# Reshaping a minibinder for a Lunatimonas ERCC4 domain protein

The site on this ERCC4 domain protein from Lunatimonas poses a mixed chemical problem. Aromatic and aliphatic side chains lie among arginines, lysines and exposed backbone groups, so a binder must cover greasy surfaces without stranding polar atoms away from water.

The target sequence, possibly one domain of the protein: MENAVQITCDYRERPSGIPELLREKGCVVDTVRLFAGDYLVNQLLLVERKTAVDFTQSLVSHRLFNQCALLAKSRFRPVMILEGNPFQLPGKLSTEAIQGAIISVCTAWHIPVIRTDGPAHTVAMLYIIGKQQLASRPYSARLGRKPRRPIRQKAQFLQGLPDVGPVLAERLLEHFGCLSRVLLADQAALQDVPGLGAKKAIGIKRFLEDGIG

The starting minibinder, 93 residues long: SDEEEEKLLDELFDIFMGIVENYDDEKKSDEYIKKFADAVYNKGVDDKVLKLFVKSIITASSRDIIKLFIKMIKNMKDEEYKQKFLDQLDEVL

Backbone model:
């Protein structure tokens, strides 16, 4: 196996046992706190895990679609794993209400819903998602290029700057050597970086010099 | 311990959310920015906790959240704290 599936878990998922089961399957598992979702698979797919109880409670409390809004704001593609059967729970929700909520998640929010039967099934699905992503990377679009290195955390940080993508973030790090020099550089110094013209340099400096807000 | 680290991580996260929720109110955001810097340097937040916090911000947050994090650093009024924070980030990342 050339590449392991990489999964970042929200630390609040520890009681589910899923992060440990993912490690047992050979996934590289990191634990952090996520602003939205519960799992990030290969830095590509943001997964919200909803137990059947959580789903119905979120629907009754009117929080479900606020949670969908947070997922939709992520720079990663969201998916929801609905774990268990919400149609077999005691409660006030009709079958039609549950069906309508699932439809709204999928069609209004563009968040696919994948059903699992429990935590072990969720582990299997997360693993399959991760393996499929590794297999589907656009390898032919990268012919004649070296395999992509893992993105450094410093480069990820710099991608918060306006109009700075992964390539330009790496060039900034190579040119300046550290984050502080990038953030403190004047416009002229920024323009010494390959691919960073006057318009981008002005945009970066304006962003950094504007107040928060 | 892991529990202590998670508690400190939650504290940093909550202070940062104060900045996110109050970014349009300069006085409140400045108060949270100072509180964040004080938590890092006066409450014994070590490199491991800071690395986990920054990883949490950059891994799954929206680009707007990452932009606000960068602006938080630039808007630290105490230049000594700002430089120390940047130096620590360079070490942990």
């Amino acid at each position: 196996m050339e590449n392991a599936v990489q999964i970042t878990c929200d630390y609040r998922e520890r009681p589910s046992g899923i992060p440990e089961l993912l490690r047992e399957k050979g996934c590289v598992v990191d634990t952090v706190r996520l602003f939205a979702g519960d799992y990030l698979v290969n830095q590509l797919l943001l997964v919200e895990r909803k137990t059947a109880v959580d789903f119905t409670q979120s629907l009754v409390s009117h929080r479900l679609f606020n949670q969908c809004a947070l997922l939709a704001k992520s720079r990663f593609r969201p998916v929801m794993i609905l774990e268990g059967n919400p149609f077999q729970l005691p409660g006030k929700l009709s079958t039609e209400a549950i069906q309508g909520a699932i439809i709204s998640v999928c069609t209004a929010w563009h968040i696919p819903v994948i059903r699992t039967d429990g935590p072990a099934h969720t582990v299997a699905m997360l693993y399959i998602i991760g393996k499929q992503q590794l297999a589907s990377r656009p390898y032919s679009a990268r012919l004649g290029r070296k395999p992509r290195r893992p993105i450094r955390q410093k480069a990820q940080f710099l991608q918060g700057l306006p109009d700075v993508g992964p390539v330009l973030a790496e060039r900034l790090l190579e040119h300046f050597g550290c984050l502080s020099r990038v953030l403190l550089a004047d416009q002229a110094a920024l323009q010494d970086v390959p691919g960073l013209g006057a318009k981008k340099a002005i945009g970066i400096k304006r962003f950094l010099e504007d107040g928060i807000g | 311990s892991d529990e202590e680290e998670e508690k400190l991580l939650d504290e940093l996260f909550d202070i940062f959310m104060g900045i996110v929720e109050n970014y349009d109110d300069e006085k409140k955001s400045d108060e949270y920015i100072k509180k964040f810097a004080d938590a890092v340097y006066n409450k014994g937040v070590d490199d491991k906790v800071l690395k986990l916090f920054v990883k949490s911000i950059i891994t799954a947050s929206s680009r707007d959240i990452i932009k606000l994090f960068i602006k938080m650093i630039k808007n630290m009024k105490d230049e000594e704290y700002k430089q120390k924070f940047l130096d620590q980030l360079d070490e942990v990342l």

All structures and outcomes here come from computation, not from experiment. Each mutant is built on the current lead, initially the starting design, and compared with it.

## D10E

Adding D10E to the binder should make no difference to predicted binding. In helix 1, Asp10 hydrogen-bonds to target Tyr11 and forms a salt bridge with target Arg33. The longer glutamate keeps both links, although binder Asp14 loses its own bridge to that arginine. Asp10 stays.

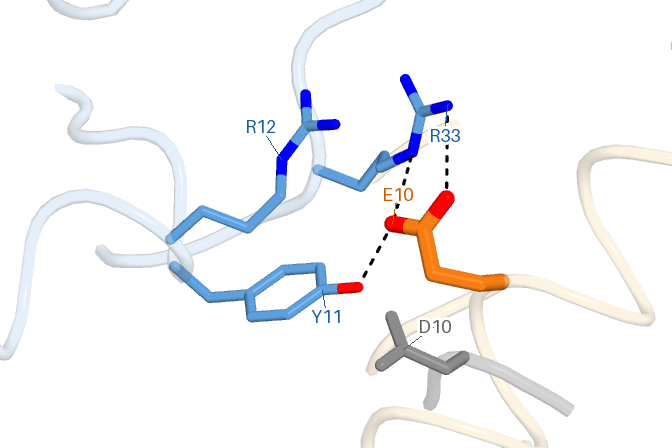
D10E beside target Tyr11, Arg12 and Arg33, with the old side chain gray, the new one orange and target residues blue. Here and below, any dashes link polar atoms that lie close in one sampled model; the text follows the consensus of the predictions, so the two can differ.

## M17Y+K74M

For the M17Y+K74M mutant, we'd expect much stronger binding than the current lead's. In helix 1, position 17 shifts from target Phe35 to Leu70; in helix 4, position 74 shifts from target Leu208 to Leu183. Methionine plausibly suits this leucine-rich patch better than charged lysine, but neither replacement is tested alone. This mutant becomes the current lead.

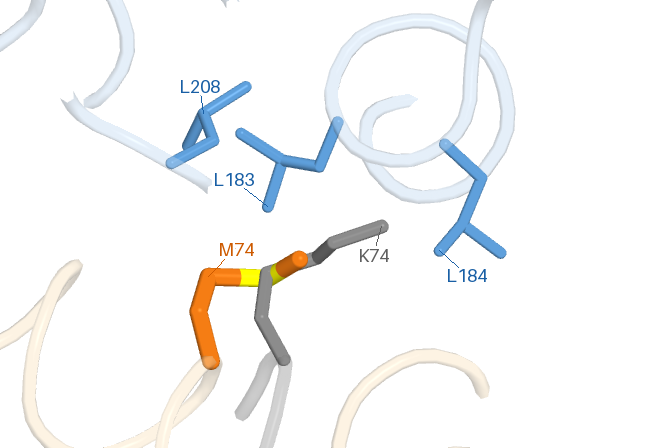
K74M with target Leu183, Leu184 and Leu208.

## E6R+Y17W

In the E6R+Y17W mutant, predicted recognition of the target is about the same. Arg6 still rests against target Tyr11 but gives up glutamate's salt bridge to target Arg14, while Trp17 reaches target Phe35 as well as Leu70. Loss and gain may cancel, and neither replacement is kept.

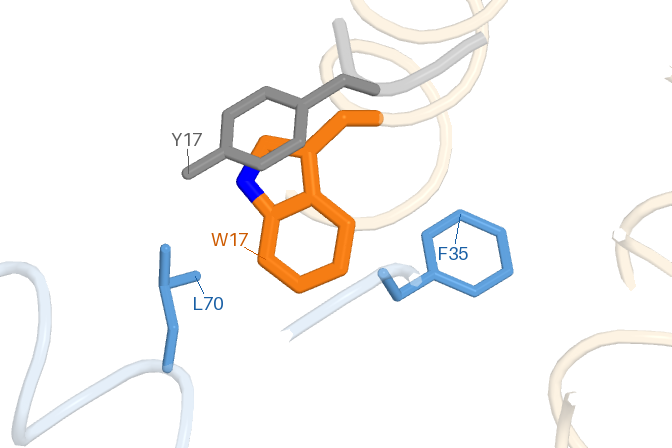
Y17W with target Phe35 and Leu70.

## L9I+F13E

Adding L9I+F13E should weaken predicted binding. In helix 1, position 9 moves from target Tyr11 to Arg33, and Glu13 forms salt bridges with target Arg12 and Arg33. However, binder Glu6 and Asp10 lose polar links to target Tyr11 and Arg14, so the new bridges may come at the expense of an existing network. The pair is dropped.

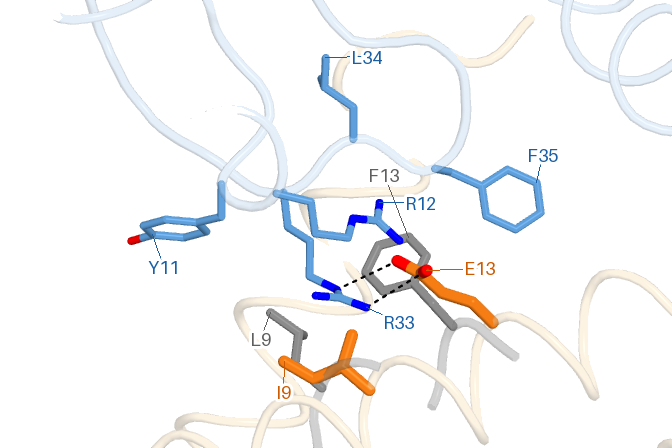
L9I+F13E among target Tyr11, Arg12, Arg33 and Phe35.

## R63K+I70F

For R63K+I70F, we'd expect weaker binding than the current lead's. In helix 4, Arg63 hydrogen-bonds to the backbone of target Gln159 and Leu161, bonds that the shorter lysine does not make. Phe70 keeps isoleucine's contacts with target Phe157 and Leu161 but trades Gly160 and Phe207 for Leu183. Either replacement could be responsible, and both are discarded.

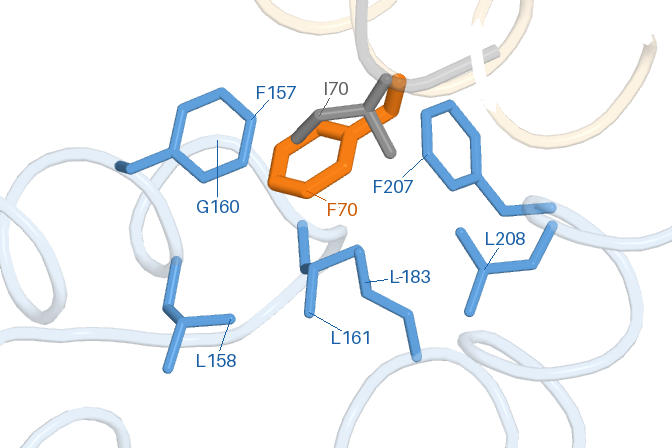
I70F among target Phe157, Gly160, Leu161, Leu183 and Phe207.

## N75L

In the N75L mutant, modelled recognition is poorer. Leucine still lies against target Gly211 and Ile212 but cannot reproduce asparagine's hydrogen bond to the backbone of target Asp210. Binder Lys71 also switches backbone partners. The target's tail appears to favor a polar neighbor here, and Asn75 stays.

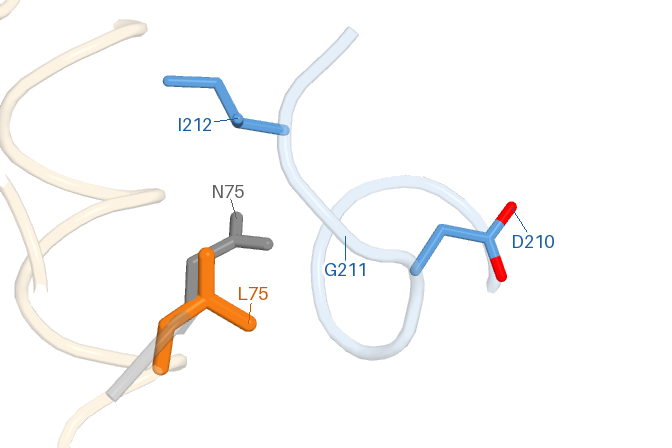
N75L beside target Asp210, Gly211 and Ile212.

## Y17F+S62V

Adding Y17F+S62V should leave predicted binding about the same. Phe17 contacts target Phe35 instead of Leu70, while the binder's loop residue Val62 only grazes target Arg75, which serine touches more fully. The tyrosine hydroxyl seems dispensable, but the current lead stands.

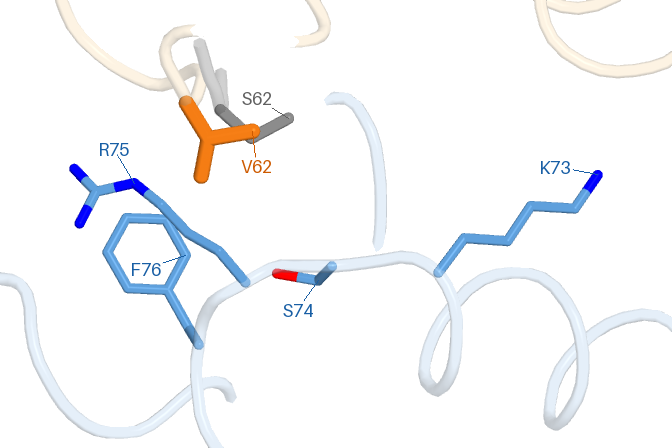
S62V near target Lys73, Ser74, Arg75 and Phe76.

## Q83F+D87L

For Q83F+D87L, we'd expect binding on par with the current lead's. In helix 5, Phe83 settles against target Leu184, which glutamine hardly reaches, while position 87 only skims target Ser180 either way. Extra hydrophobic surface at this edge brings no evident benefit and is not kept.

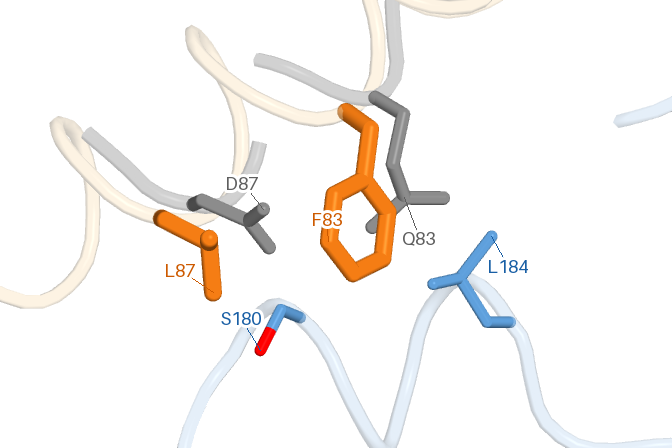
Q83F+D87L with target Ser180 and Leu184.

## S29A

In the S29A mutant, predicted recognition is essentially unchanged. Alanine in helix 2 sits more snugly against target Ile212 than serine does, and binder Ile19 and Ile33 join it. More contact need not mean a better design, and Ser29 stays.

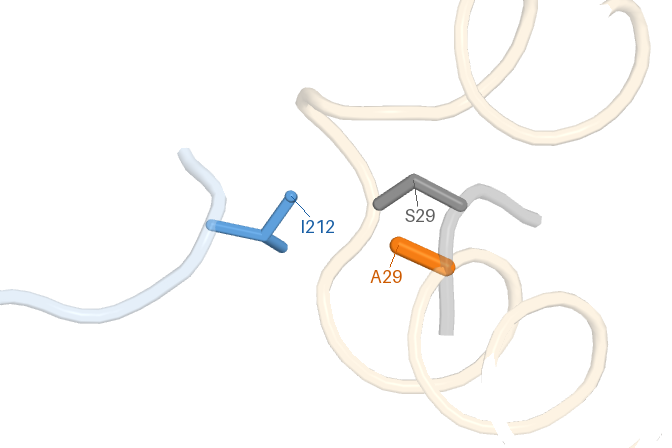
S29A beside target Ile212.

## F16R

Adding F16R should make predicted binding much weaker. Both side chains touch target Phe35 from helix 1, but arginine puts a charge where two aromatic rings met, probably at a cost in lost hydration. Farther away, binder Ile66 also loses target Gly160. Phe16 is retained.

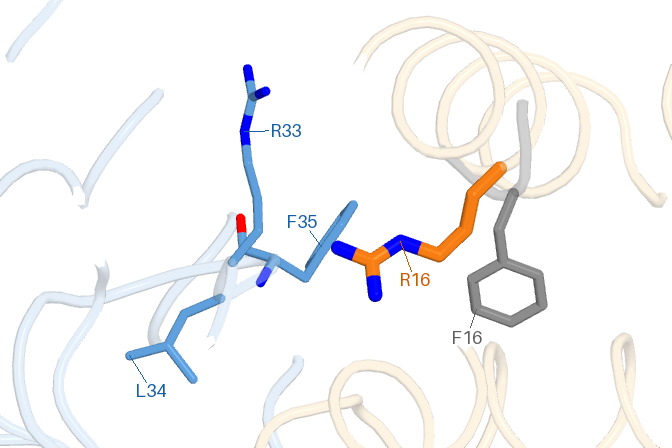
F16R with target Arg33, Leu34 and Phe35.

## V54I

For V54I, we'd expect binding to match the current lead's. Neither side chain makes a lasting target contact from this helix 3 position, which may explain the indifference despite some shifting contacts elsewhere. Val54 remains.

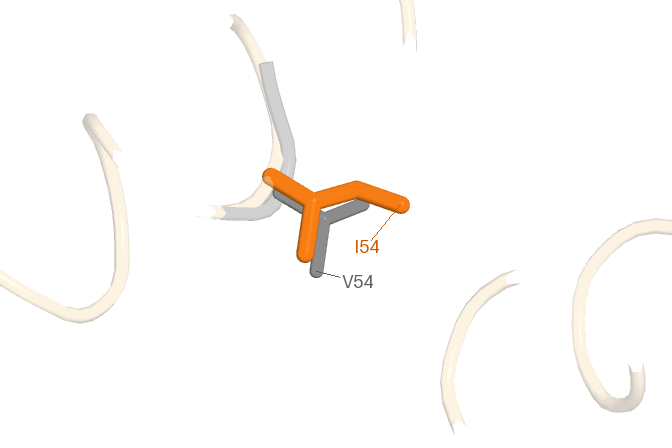
V54I, with no target residue close enough to draw.

## F69G

In the F69G mutant, computed recognition is poorer. Phe69 in helix 4 leans on target Phe157, and glycine has no side chain to fill that space. Its flexibility may also loosen the helix. The replacement is dropped.

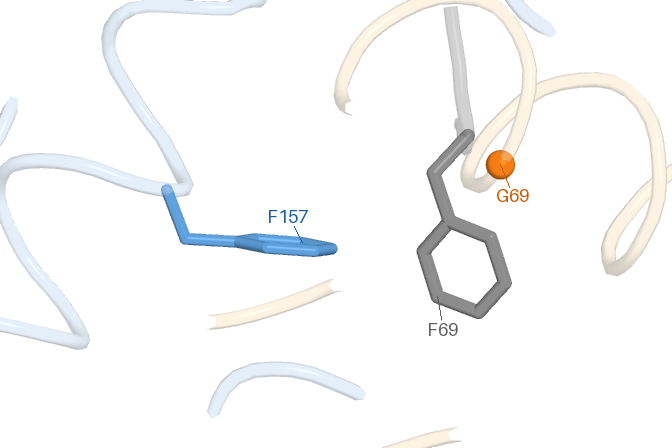
F69G beside target Phe157.

## L9V+Y23S

Adding L9V+Y23S should have little effect on predicted binding. The smaller Val9 still reaches target Tyr11. Binder Tyr23 merely brushes the target's tail, whereas Ser23 makes a backbone-to-backbone hydrogen bond with target Gly213. The smaller residues seem tolerated but are not carried forward.

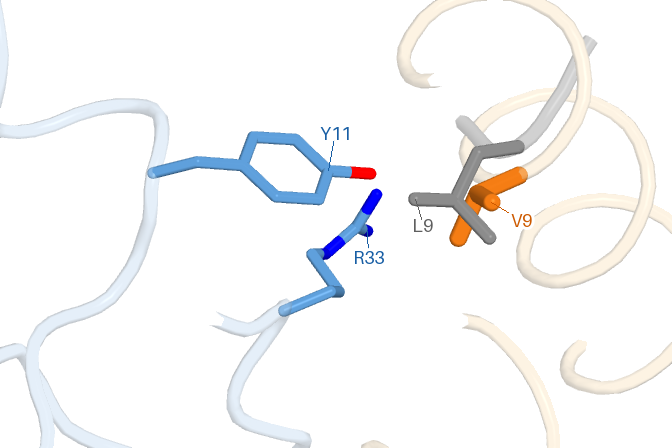
L9V with target Tyr11 and Arg33.

## Q83D+D90K

For Q83D+D90K, we'd expect far weaker binding than the current lead's. In helix 5, Asp90 forms a salt bridge with target Lys154 and hydrogen bonds with target Leu179 and Ser180. Lysine loses all of these, touching only target Cys178. Binder position 83 has little contact to lose, so the charge reversal is the likelier cause, though it is not isolated. Neither is kept.

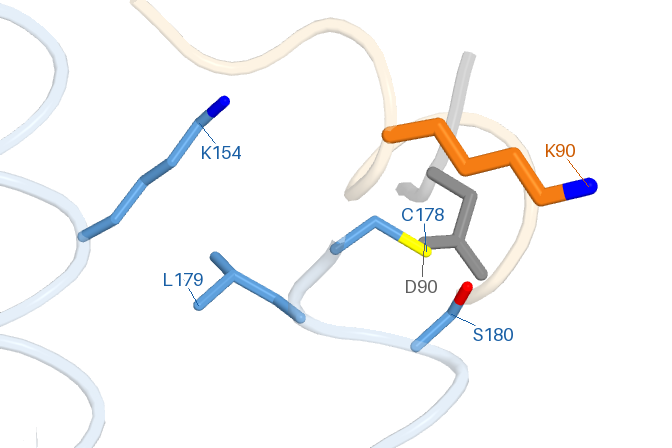
D90K with target Lys154, Cys178, Leu179 and Ser180.

## K71R

In the K71R mutant, predicted recognition is far poorer. Like lysine, arginine reaches from helix 4 to hydrogen-bond with the backbone of target Phe207 and Gly211. Some packing is lost along that helix and some gained elsewhere, but the contacts do not explain so large a drop. Lys71 stays.

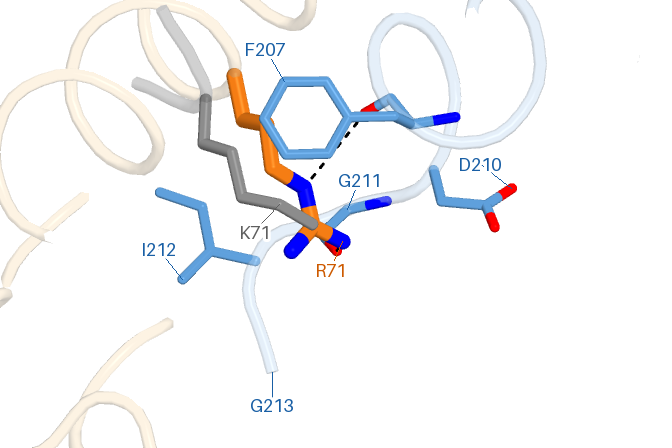
K71R near target Phe207, Gly211 and Ile212.

## D90E

Adding D90E should weaken predicted binding. Glutamate preserves the salt bridge to target Lys154 and the bond to the backbone of target Leu179, but loses the hydrogen bonds to target Ser180. Charge alone seems insufficient: the shorter aspartate probably places its carboxylate more precisely. Asp90 is retained.

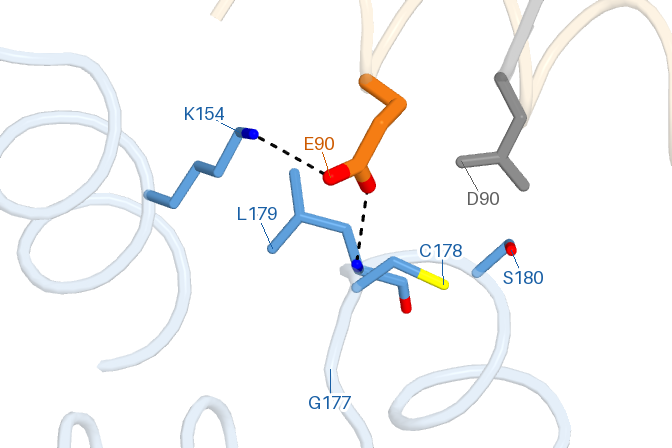
D90E with target Lys154, Cys178, Leu179 and Ser180, the old binder laid onto the new pose.

## F13M

For F13M, we'd expect stronger binding than the current lead's. Phe13 rests on target Arg33, whereas methionine touches both target Arg33 and Phe35. Its flexible, uncharged chain may fit this surface without disturbing the polar links lost in L9I+F13E. This mutant becomes the current lead.

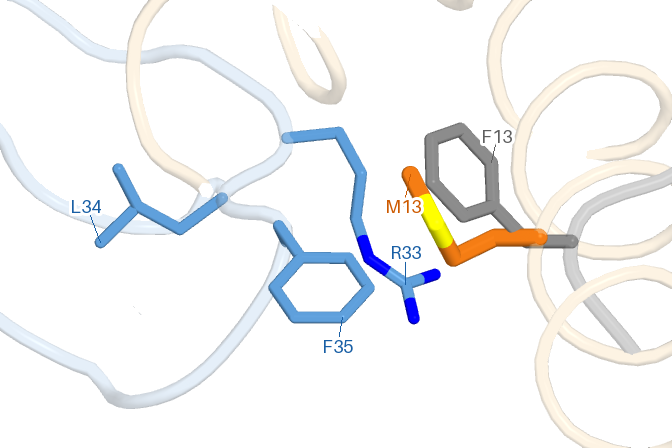
F13M with target Arg33, Leu34 and Phe35.

## What this target wants from a binder

The best design carries F13M+M17Y+K74M. Its interface is modelled with confidence, and it is predicted to bind far better than the starting design.

Its sequence: SDEEEEKLLDELMDIFYGIVENYDDEKKSDEYIKKFADAVYNKGVDDKVLKLFVKSIITASSRDIIKLFIKMIMNMKDEEYKQKFLDQLDEVL

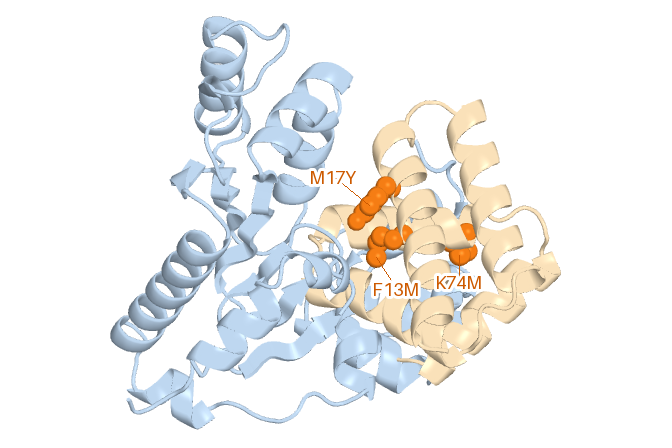
The final complex, with the target pale blue, the binder pale orange and side chains that differ from the start as orange spheres.

On binder helix 1, the predictions favor uncharged side chains around target Phe35: methionine at 13, phenylalanine at 16 and an aromatic residue at 17, where the type of ring seems to matter little. Either acid at binder position 10 can pair with target Arg33.

On helix 4, they favor hydrophobic Phe69, Ile70 and Met74 against the target patch containing Phe157, Leu161 and Leu183, with binder Arg63, Lys71 and Asn75 bonding to the target's backbone. The evidence for positions 17, 63, 70 and 74 comes only from paired replacements. On helix 5, they favor aspartate specifically at 90.

Peripheral binder positions such as 23, 29, 54 and 87 appear tolerant. The predictions argue against placing charge beside target Phe35, removing the binder's ring at 69, reversing the charge at 90, or assuming that a conservative replacement at 71 or 90 is harmless.